Side-chain replacements in a minibinder against a DUF4143 domain-containing protein

The starting design is a 94-residue minibinder that lays a strand along the edge of a target sheet and rests two helices on the neighbouring surface. Its target is a DUF4143 domain-containing protein, possibly a single domain of it.

Target sequence: MDYALVKEQGVTFAVVVVKSHALNNVHSRDDLKMSYQPYFPGAHIILMAQNSRGVPQYYGKTDIVNFLSRIDHRRLPWKRKNI

Starting design: NLSDESLLELGFRALSIANNGNDEEEVEEVAEVLEKRLGPDKIKKAEKLYKNYKDSGGDDDDDDIIIEADDSDDDDDDILIFAYFNILKYKKKK

Backbone model:
């Protein structure tokens, strides 16, 4: 699992990398997002996938994904964890 | 620019205001800094962004939007525009 956990100014969220098809499946993406919650207690979970051009798409809380869409995703503190 | 960390800090302060609330003095301080950095044209962009967001029924829901990142390089102004957008969300809820 590739993820970026951000704890800044009283806002805590985790960006988790998923496959593009998983992000675009409107019937299952919320369940997928919720499945990551136990790994990041107290954080908002944000799903991210990159399209074929490498452009990120984000799914999650409106204010957080709007913020993330305006920054270069490479500035996030990416880490890798086996689950 | 040396202010990269300050730029992200302003963005996070505005996000915190929109989600958690803060004292009114901090809200006005952040708003004043943003207004000086943006100038009137970009303030109009942020106000238009907020009006479009509100017209689409945006703010009172929990999560569940998908958004694609903007492919603009060097988006310092976009971070500030979004930060001001979050200030508008807070002020309008009051």
């Amino acid at each position: 699992m590739d993820y970026a956990l951000v704890k800044e100014q009283g806002v805590t969220f985790a960006v988790v990398v998923v496959k593009s098809h998983a992000l675009n499946n409107v019937h299952s993406r919320d369940d997928l997002k919720m499945s990551y919650q136990p790994y990041f207690p107290g954080a908002h979970i944000i799903l991210m996938a990159q399209n074929s051009r490498g452009v990120p798409q984000y799914y999650g809380k409106t204010d957080i994904v709007n913020f993330l869409s305006r920054i270069d995703h490479r500035r996030l503190p990416w880490k890798r964890k086996n689950i | 620019n040396l202010s990269d960390e300050s730029l992200l800090e302003l963005g996070f302060r505005a996000l915190s205001i929109a989600n958690n609330g803060n004292d009114e003095e901090e809200v006005e301080e952040v708003a004043e800094v943003l207004e000086k950095r943006l100038g009137p044209d970009k303030i109009k962009k942020a106000e238009k962004l907020y009006k479009n967001y509100k017209d689409s029924g945006g703010d009172d829901d929990d999560d569940d939007i998908i958004i694609e990142a903007d492919d603009s390089d060097d988006d310092d102004d976009d971070i500030l525009i979004f930060a001001y957008f979050n200030i508008l969300k807070y002020k309008k809820k009051k």

The binder's strand and following loop, residues 64–69, run beside target Pro56–Gly60. Binder helix 1 covers the region around target Gln9, Phe13 and Phe67, and helix 4 meets target Asn66, Phe67 and Ile71. All structures and effects on binding are estimates from modelling, not measurements. Each candidate is made from, and compared with, the best design so far, called the parent.

(1) Candidate Tyr53Leu/Asp62Tyr/Ile65Glu/Ile67Gln is classified as affinity-reducing by prediction. It has no reliable pose. In the parent, binder Tyr53 and Asp62 make no lasting contact, whereas Ile65 and Ile67 pair their backbones with target Gly60 and Tyr58 and both lean on target Val65. Long polar side chains may suit this nonpolar spot badly, though no replacement is isolated.

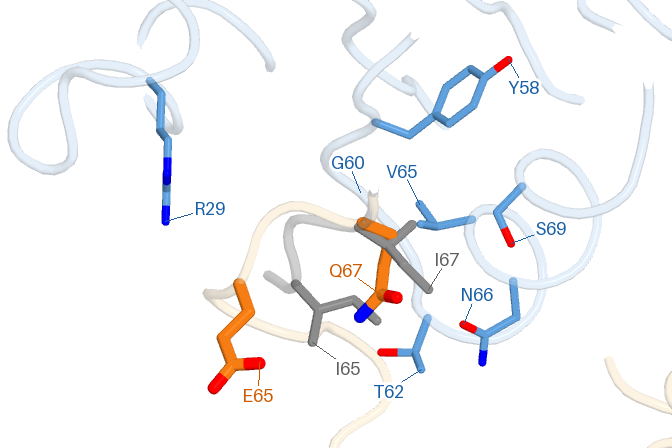
Ile67Gln and Ile65Glu near target Tyr58, Gly60, Thr62 and Val65, with old side chains gray, new ones orange and target residues blue. Each close-up shows one of several predicted models, with close polar atoms joined by dashes; the text counts only contacts that most of the models share.

(2) Against the parent, Glu68Lys is predicted to give a poorer binder. The parent's Glu68 lies against target Val55 and Gln57, while the candidate cannot be placed with confidence. Target Arg53 is nearby, so reversing the charge may turn attraction into repulsion.

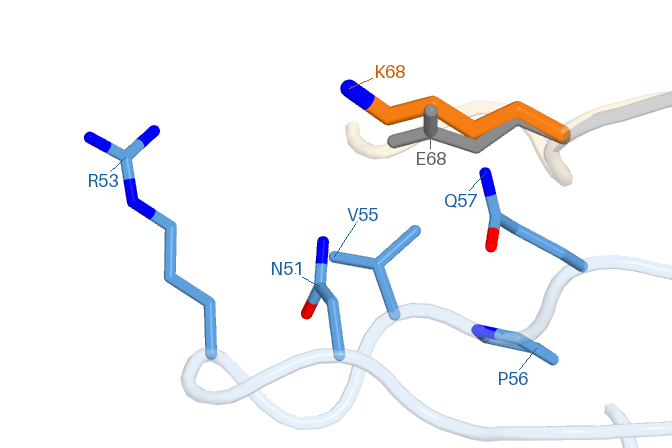
Glu68Lys with target Arg53, Val55 and Gln57.

(3) Modelled binding after Arg13Tyr/Glu68Leu/Asp70His/Phe82Ser deteriorates. The pose becomes uncertain. In the parent, Arg13 touches target Gln9, Asp70 bonds to the backbone of target Ser69, and Phe82 covers target Asn66 and Phe67. Losing that ring or the charge of binder Glu68 could each be costly.

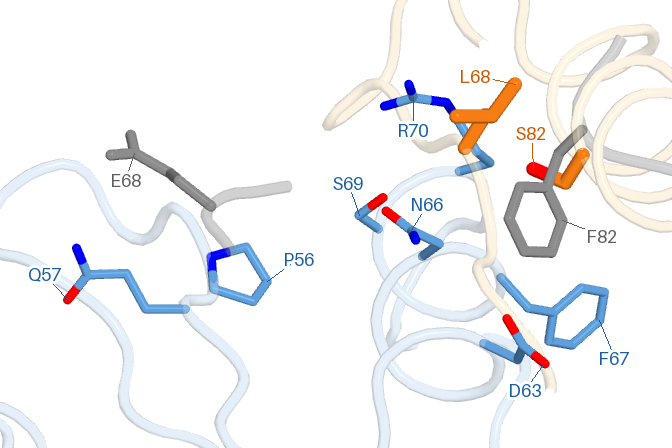
Glu68Leu and Phe82Ser, overlaid on the parent's pose, with target Gln57, Asn66 and Phe67.

(4) Candidate Asp60Thr/Ile66Val/Asp70Lys/Phe82Tyr is classified as affinity-enhancing by prediction. Binder Tyr82 keeps the ring on target Asn66 and Phe67 and also reaches Arg70. Binder Val66 retains target Leu23 and adds Tyr59. Lys70 preserves the backbone bond to target Ser69 and lies against target Arg70 despite their like charges; Thr60 stays out of contact. Broader packing plausibly outweighs that repulsion and a lost contact between binder Ala69 and target Ser69. The credit cannot be divided, and all four replacements are carried forward.

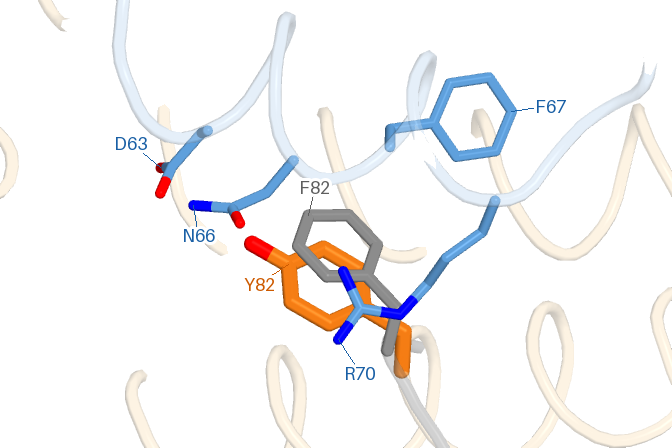
Phe82Tyr with target Asp63, Asn66, Phe67 and Arg70.

(5) Against the parent, Asp4Asn/Phe12Trp/Leu15Asn/Asp76Ser is predicted to give a much poorer binder. No dependable pose emerges. The parent's Phe12 sits among target Val6, Glu8, Phe13 and Phe67, and its Leu15 against target Asp63, Ile64 and Phe67. Tryptophan may be too bulky and asparagine too polar for this patch. Asn4 also cannot keep the salt bridge to target Arg75, which binder Asp76 only grazes.

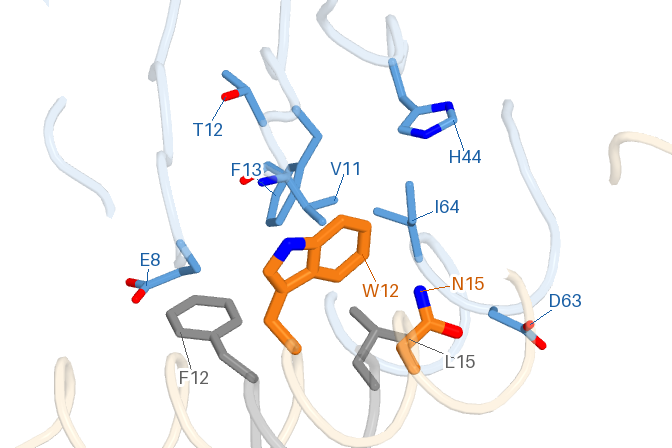
Phe12Trp and Leu15Asn near target Glu8, Val11, Phe13 and Ile64.

(6) Modelled binding after Asp63Glu/Asp75Arg improves greatly. Binder Asp75 only brushes target Arg70, whereas Arg75 hydrogen-bonds to the backbone of target Ile71. Binder Glu63 keeps its main-chain bond to target Thr62 and adds a backbone-to-backbone one, and binder Thr60 and Asp61 now bond to Thr62 too. Binder Leu15 loses target Ile64 and Phe67. A better-seated loop and arginine's longer reach may both contribute, and the pair is carried forward.

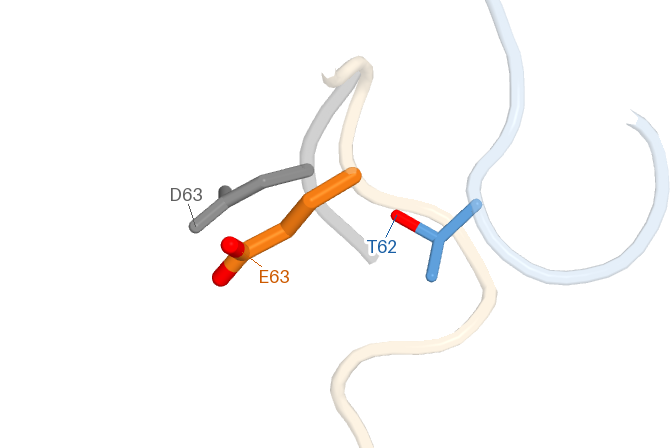
Asp63Glu beside target Thr62.

(7) Candidate Glu63Tyr/Ala69Leu is classified as strongly affinity-reducing by prediction. Its placement is unreliable. In the parent, Glu63 holds target Thr62 through its backbone, and Ala69 pairs with and rests on target Pro56. Either larger side chain could push the main chain away from these partners.

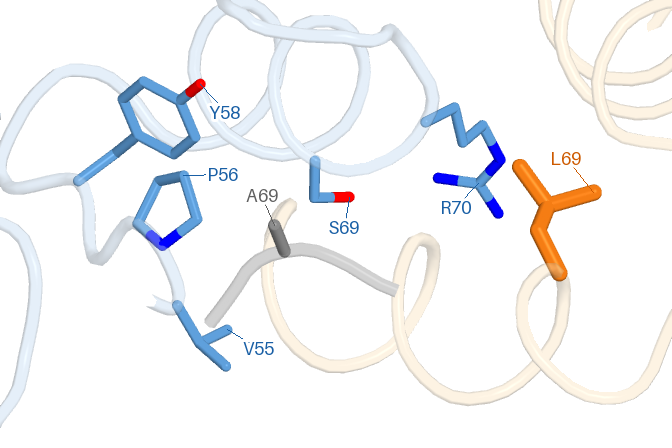
Ala69Leu, overlaid on the parent's pose, with target Pro56, Tyr58 and Ser69.

(8) Against the parent, Ile67Leu/Ala69Met is predicted to give a much poorer binder. Again no pose can be trusted. The parent's Ile67 fits among target Tyr58, Val65, Asn66 and Ser69. Leucine lacks the β-branching that favors strands, and methionine may crowd the space Ala69 occupies by target Pro56; the two effects are not separated.

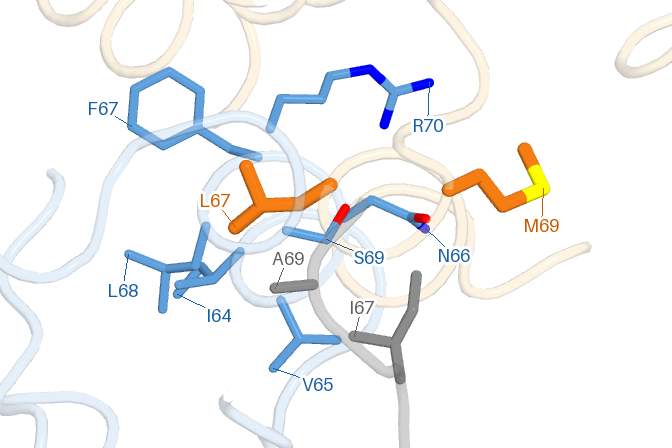
Ile67Leu and Ala69Met, overlaid on the parent's pose, with target Val65, Asn66 and Ser69.

(9) Modelled binding after Ile65Ser improves. Serine keeps the backbone pairing with target Gly60, gives up contact with target Val65, and gains a hydrogen bond to target Thr62. Binder Phe12 and Ser16 settle against target Gln9, while binder Val66 loses target Leu23 and Ile67 loses target Tyr58 and Ser69. A small hydroxyl-bearing side chain appears to suit this spot better than hydrophobic bulk. Ser65 is carried forward.

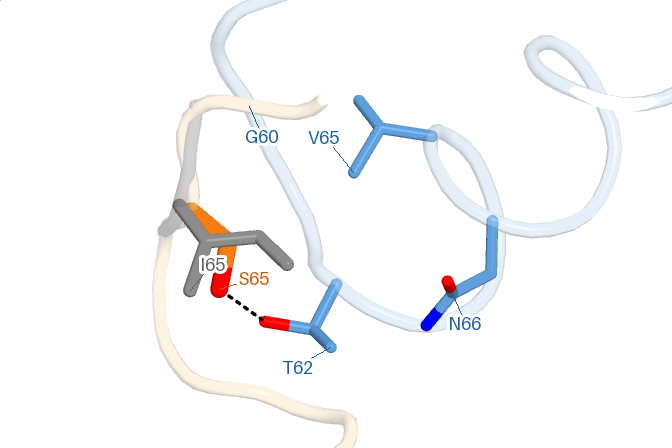
Ile65Ser with target Gly60, Thr62 and Val65.

(10) Candidate Asp61Gly/Glu63Lys/Asp64Ser/Arg75His is classified as strongly affinity-reducing by prediction. Binder Ser64 still touches target Tyr59 and Gly60 but lacks the aspartate's salt bridge to Lys33 and its bond to the Lys61 backbone. Gly61 trades backbone pairing with target Thr62 for a bond to target Lys61, and His75 no longer bonds to target Ile71. Lys63 keeps its main-chain bonds. The lost polar links probably outweigh any relief of repulsion from target Asp30 and Asp63.

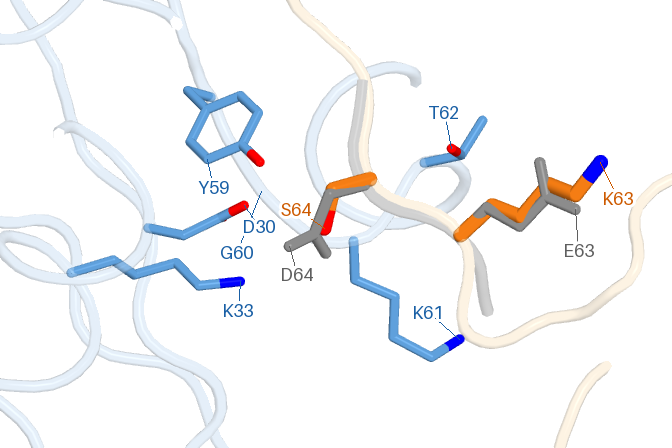
Asp64Ser and Glu63Lys with target Asp30, Lys33, Lys61 and Thr62.

(11) Against the parent, Glu26Arg/Glu32Lys is predicted to give a poorer binder. Both positions lie in binder helix 2 and have no lasting target contact before or after. Binder Phe12 loses its contact with target Gln9, but the contacts offer little explanation.

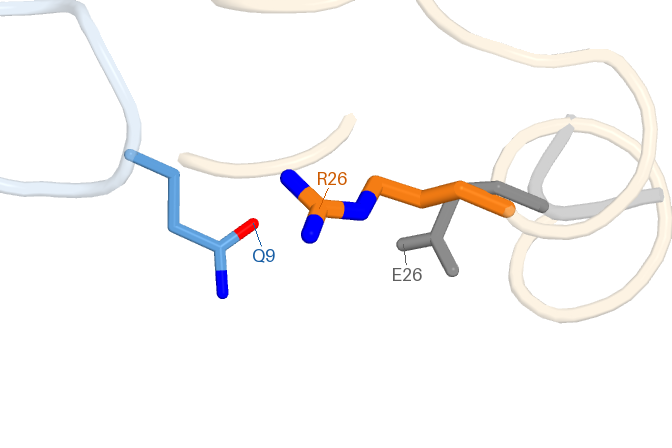
Glu26Arg with target Gln9.

(12) Modelled binding after Phe12Leu/Asn19Val/Asn20Met/Lys70Met deteriorates sharply. The candidate has no well-defined pose. In the parent, Asn19 hydrogen-bonds to target Lys61 and Asp63, and Asn20 to the backbone of target Gly10; nonpolar side chains cannot do this. Leucine may also underfill the site of Phe12 beside target Phe13 and Phe67. The effect of changing binder Lys70, next to target Ser69 and Arg70, is unknown.

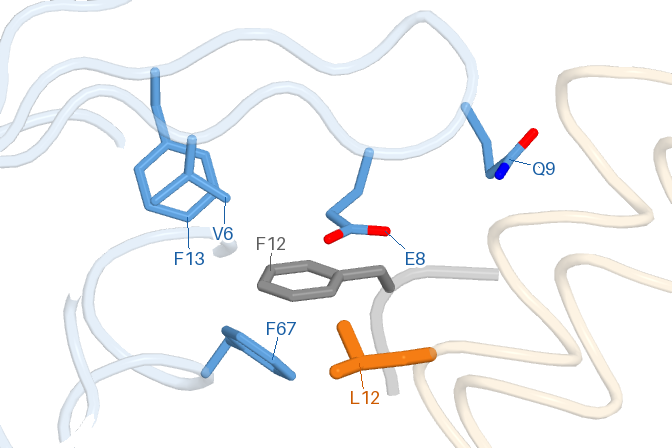
Phe12Leu among target Val6, Glu8, Gln9, Phe13 and Phe67.

(13) Candidate Arg13Leu/Ala69Gln is classified as strongly affinity-reducing by prediction. Binder Leu13 still touches target Gln9, and Gln69 keeps target Pro56 while adding a bond to the backbone of target His73. However, binder Arg75 loses its bond to target Ile71, and binder Ser16 its packing on Gln9. The longer residue at 69 may displace Arg75, although these changes only partly explain so large a drop.

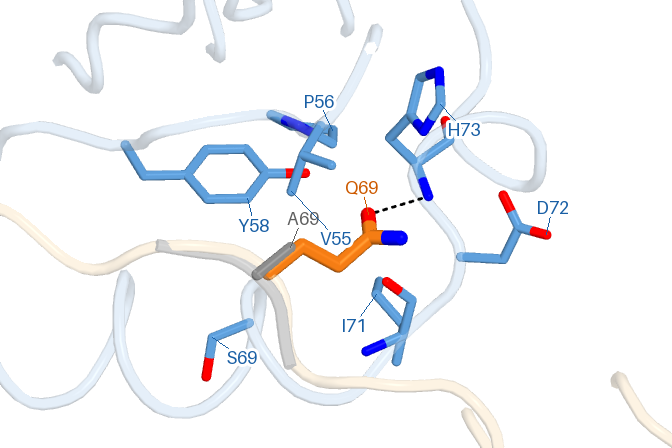
Ala69Gln with target Pro56, Ile71 and His73.

(14) Against the parent, Ser65Val/Asp71Gly is predicted to give a poorer binder. Valine keeps the pairing with target Gly60 but cannot hydrogen-bond to Thr62, and binder position 71 makes no lasting contact either way. Binder Val66 regains target Leu23 and Glu68 forms a salt bridge with target Arg53, but helix 1 loses contacts with target Gln9 and Val11. The result fits a preference for a hydroxyl at 65, though glycine's flexibility may contribute.

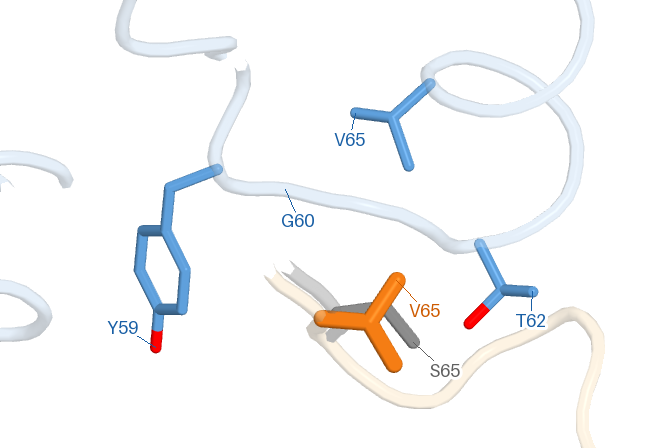
Ser65Val with target Gly60, Thr62 and Val65.

(15) Modelled binding after Ile67Val remains comparable. Valine preserves the backbone pairing with target Tyr58 and the contact with target Val65, although binder Phe12 slips from target Gln9. Either β-branched residue seems to serve, and the parent keeps Ile67.

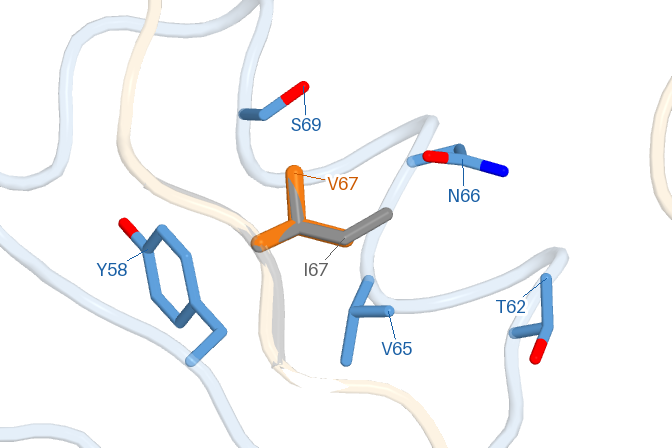
Ile67Val with target Tyr58 and Val65.

(16) Candidate Leu8Ala/Glu63Phe is classified as strongly affinity-reducing by prediction. It yields no credible pose. The parent's Leu8 rests on target Ile71 and Arg75, which alanine is probably too short to reach. Phenylalanine at 63 may also unsettle the loop bonded to target Thr62.

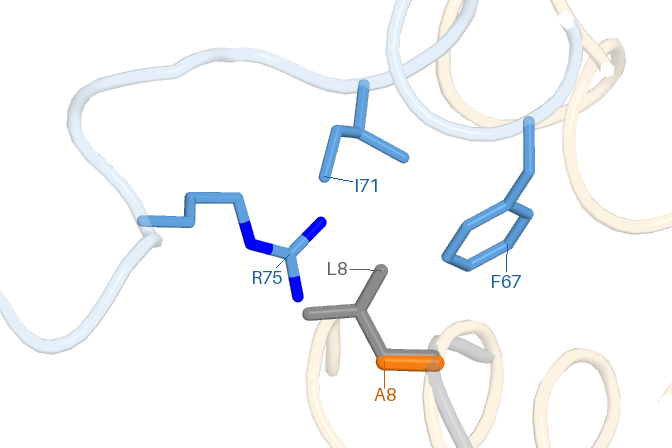
Leu8Ala, overlaid on the parent's pose, with target Phe67, Ile71 and Arg75.

The best design overall is candidate 9, which carries Asp60Thr/Asp63Glu/Ile65Ser/Ile66Val/Asp70Lys/Asp75Arg/Phe82Tyr. It is predicted to bind far better than the starting design, and its interface is modelled with confidence.

Final design: NLSDESLLELGFRALSIANNGNDEEEVEEVAEVLEKRLGPDKIKKAEKLYKNYKDSGGDTDDEDSVIEAKDSDDRDDDILIYAYFNILKYKKKK

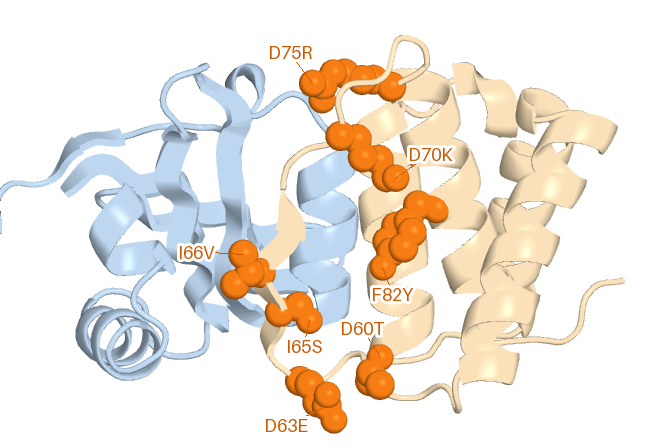
The final complex, with the target pale blue, the binder pale orange and side chains that differ from the start as orange spheres.

The predictions favor a binder that pairs its backbone with target Pro56, Tyr58, Gly60 and Thr62. Along that stretch they favor serine at binder position 65 to bond with Thr62, isoleucine or valine at 67 against Val65, alanine at 69 against Pro56, and acidic residues at 64 and 68 near Lys33 and Arg53.

On the helices, the favored design places Leu8, Phe12 and Leu15 on the nonpolar surface formed by target Val11, Phe13, Phe67 and Ile71, with Asn19 and Asn20 supplying hydrogen bonds at its rim. An aromatic ring at 82 covers target Asn66 and Phe67, and binder Arg75 reaches the backbone of target Ile71. Most of these preferences are inferred from grouped replacements; only positions 65, 67 and 68 are varied alone.

The predictions disfavor lysine at 68 and, less certainly, larger residues at 69, aromatic residues at 63, removal of the hydrogen-bonding side chains, and changes to the size or polarity of the hydrophobic residues on helix 1.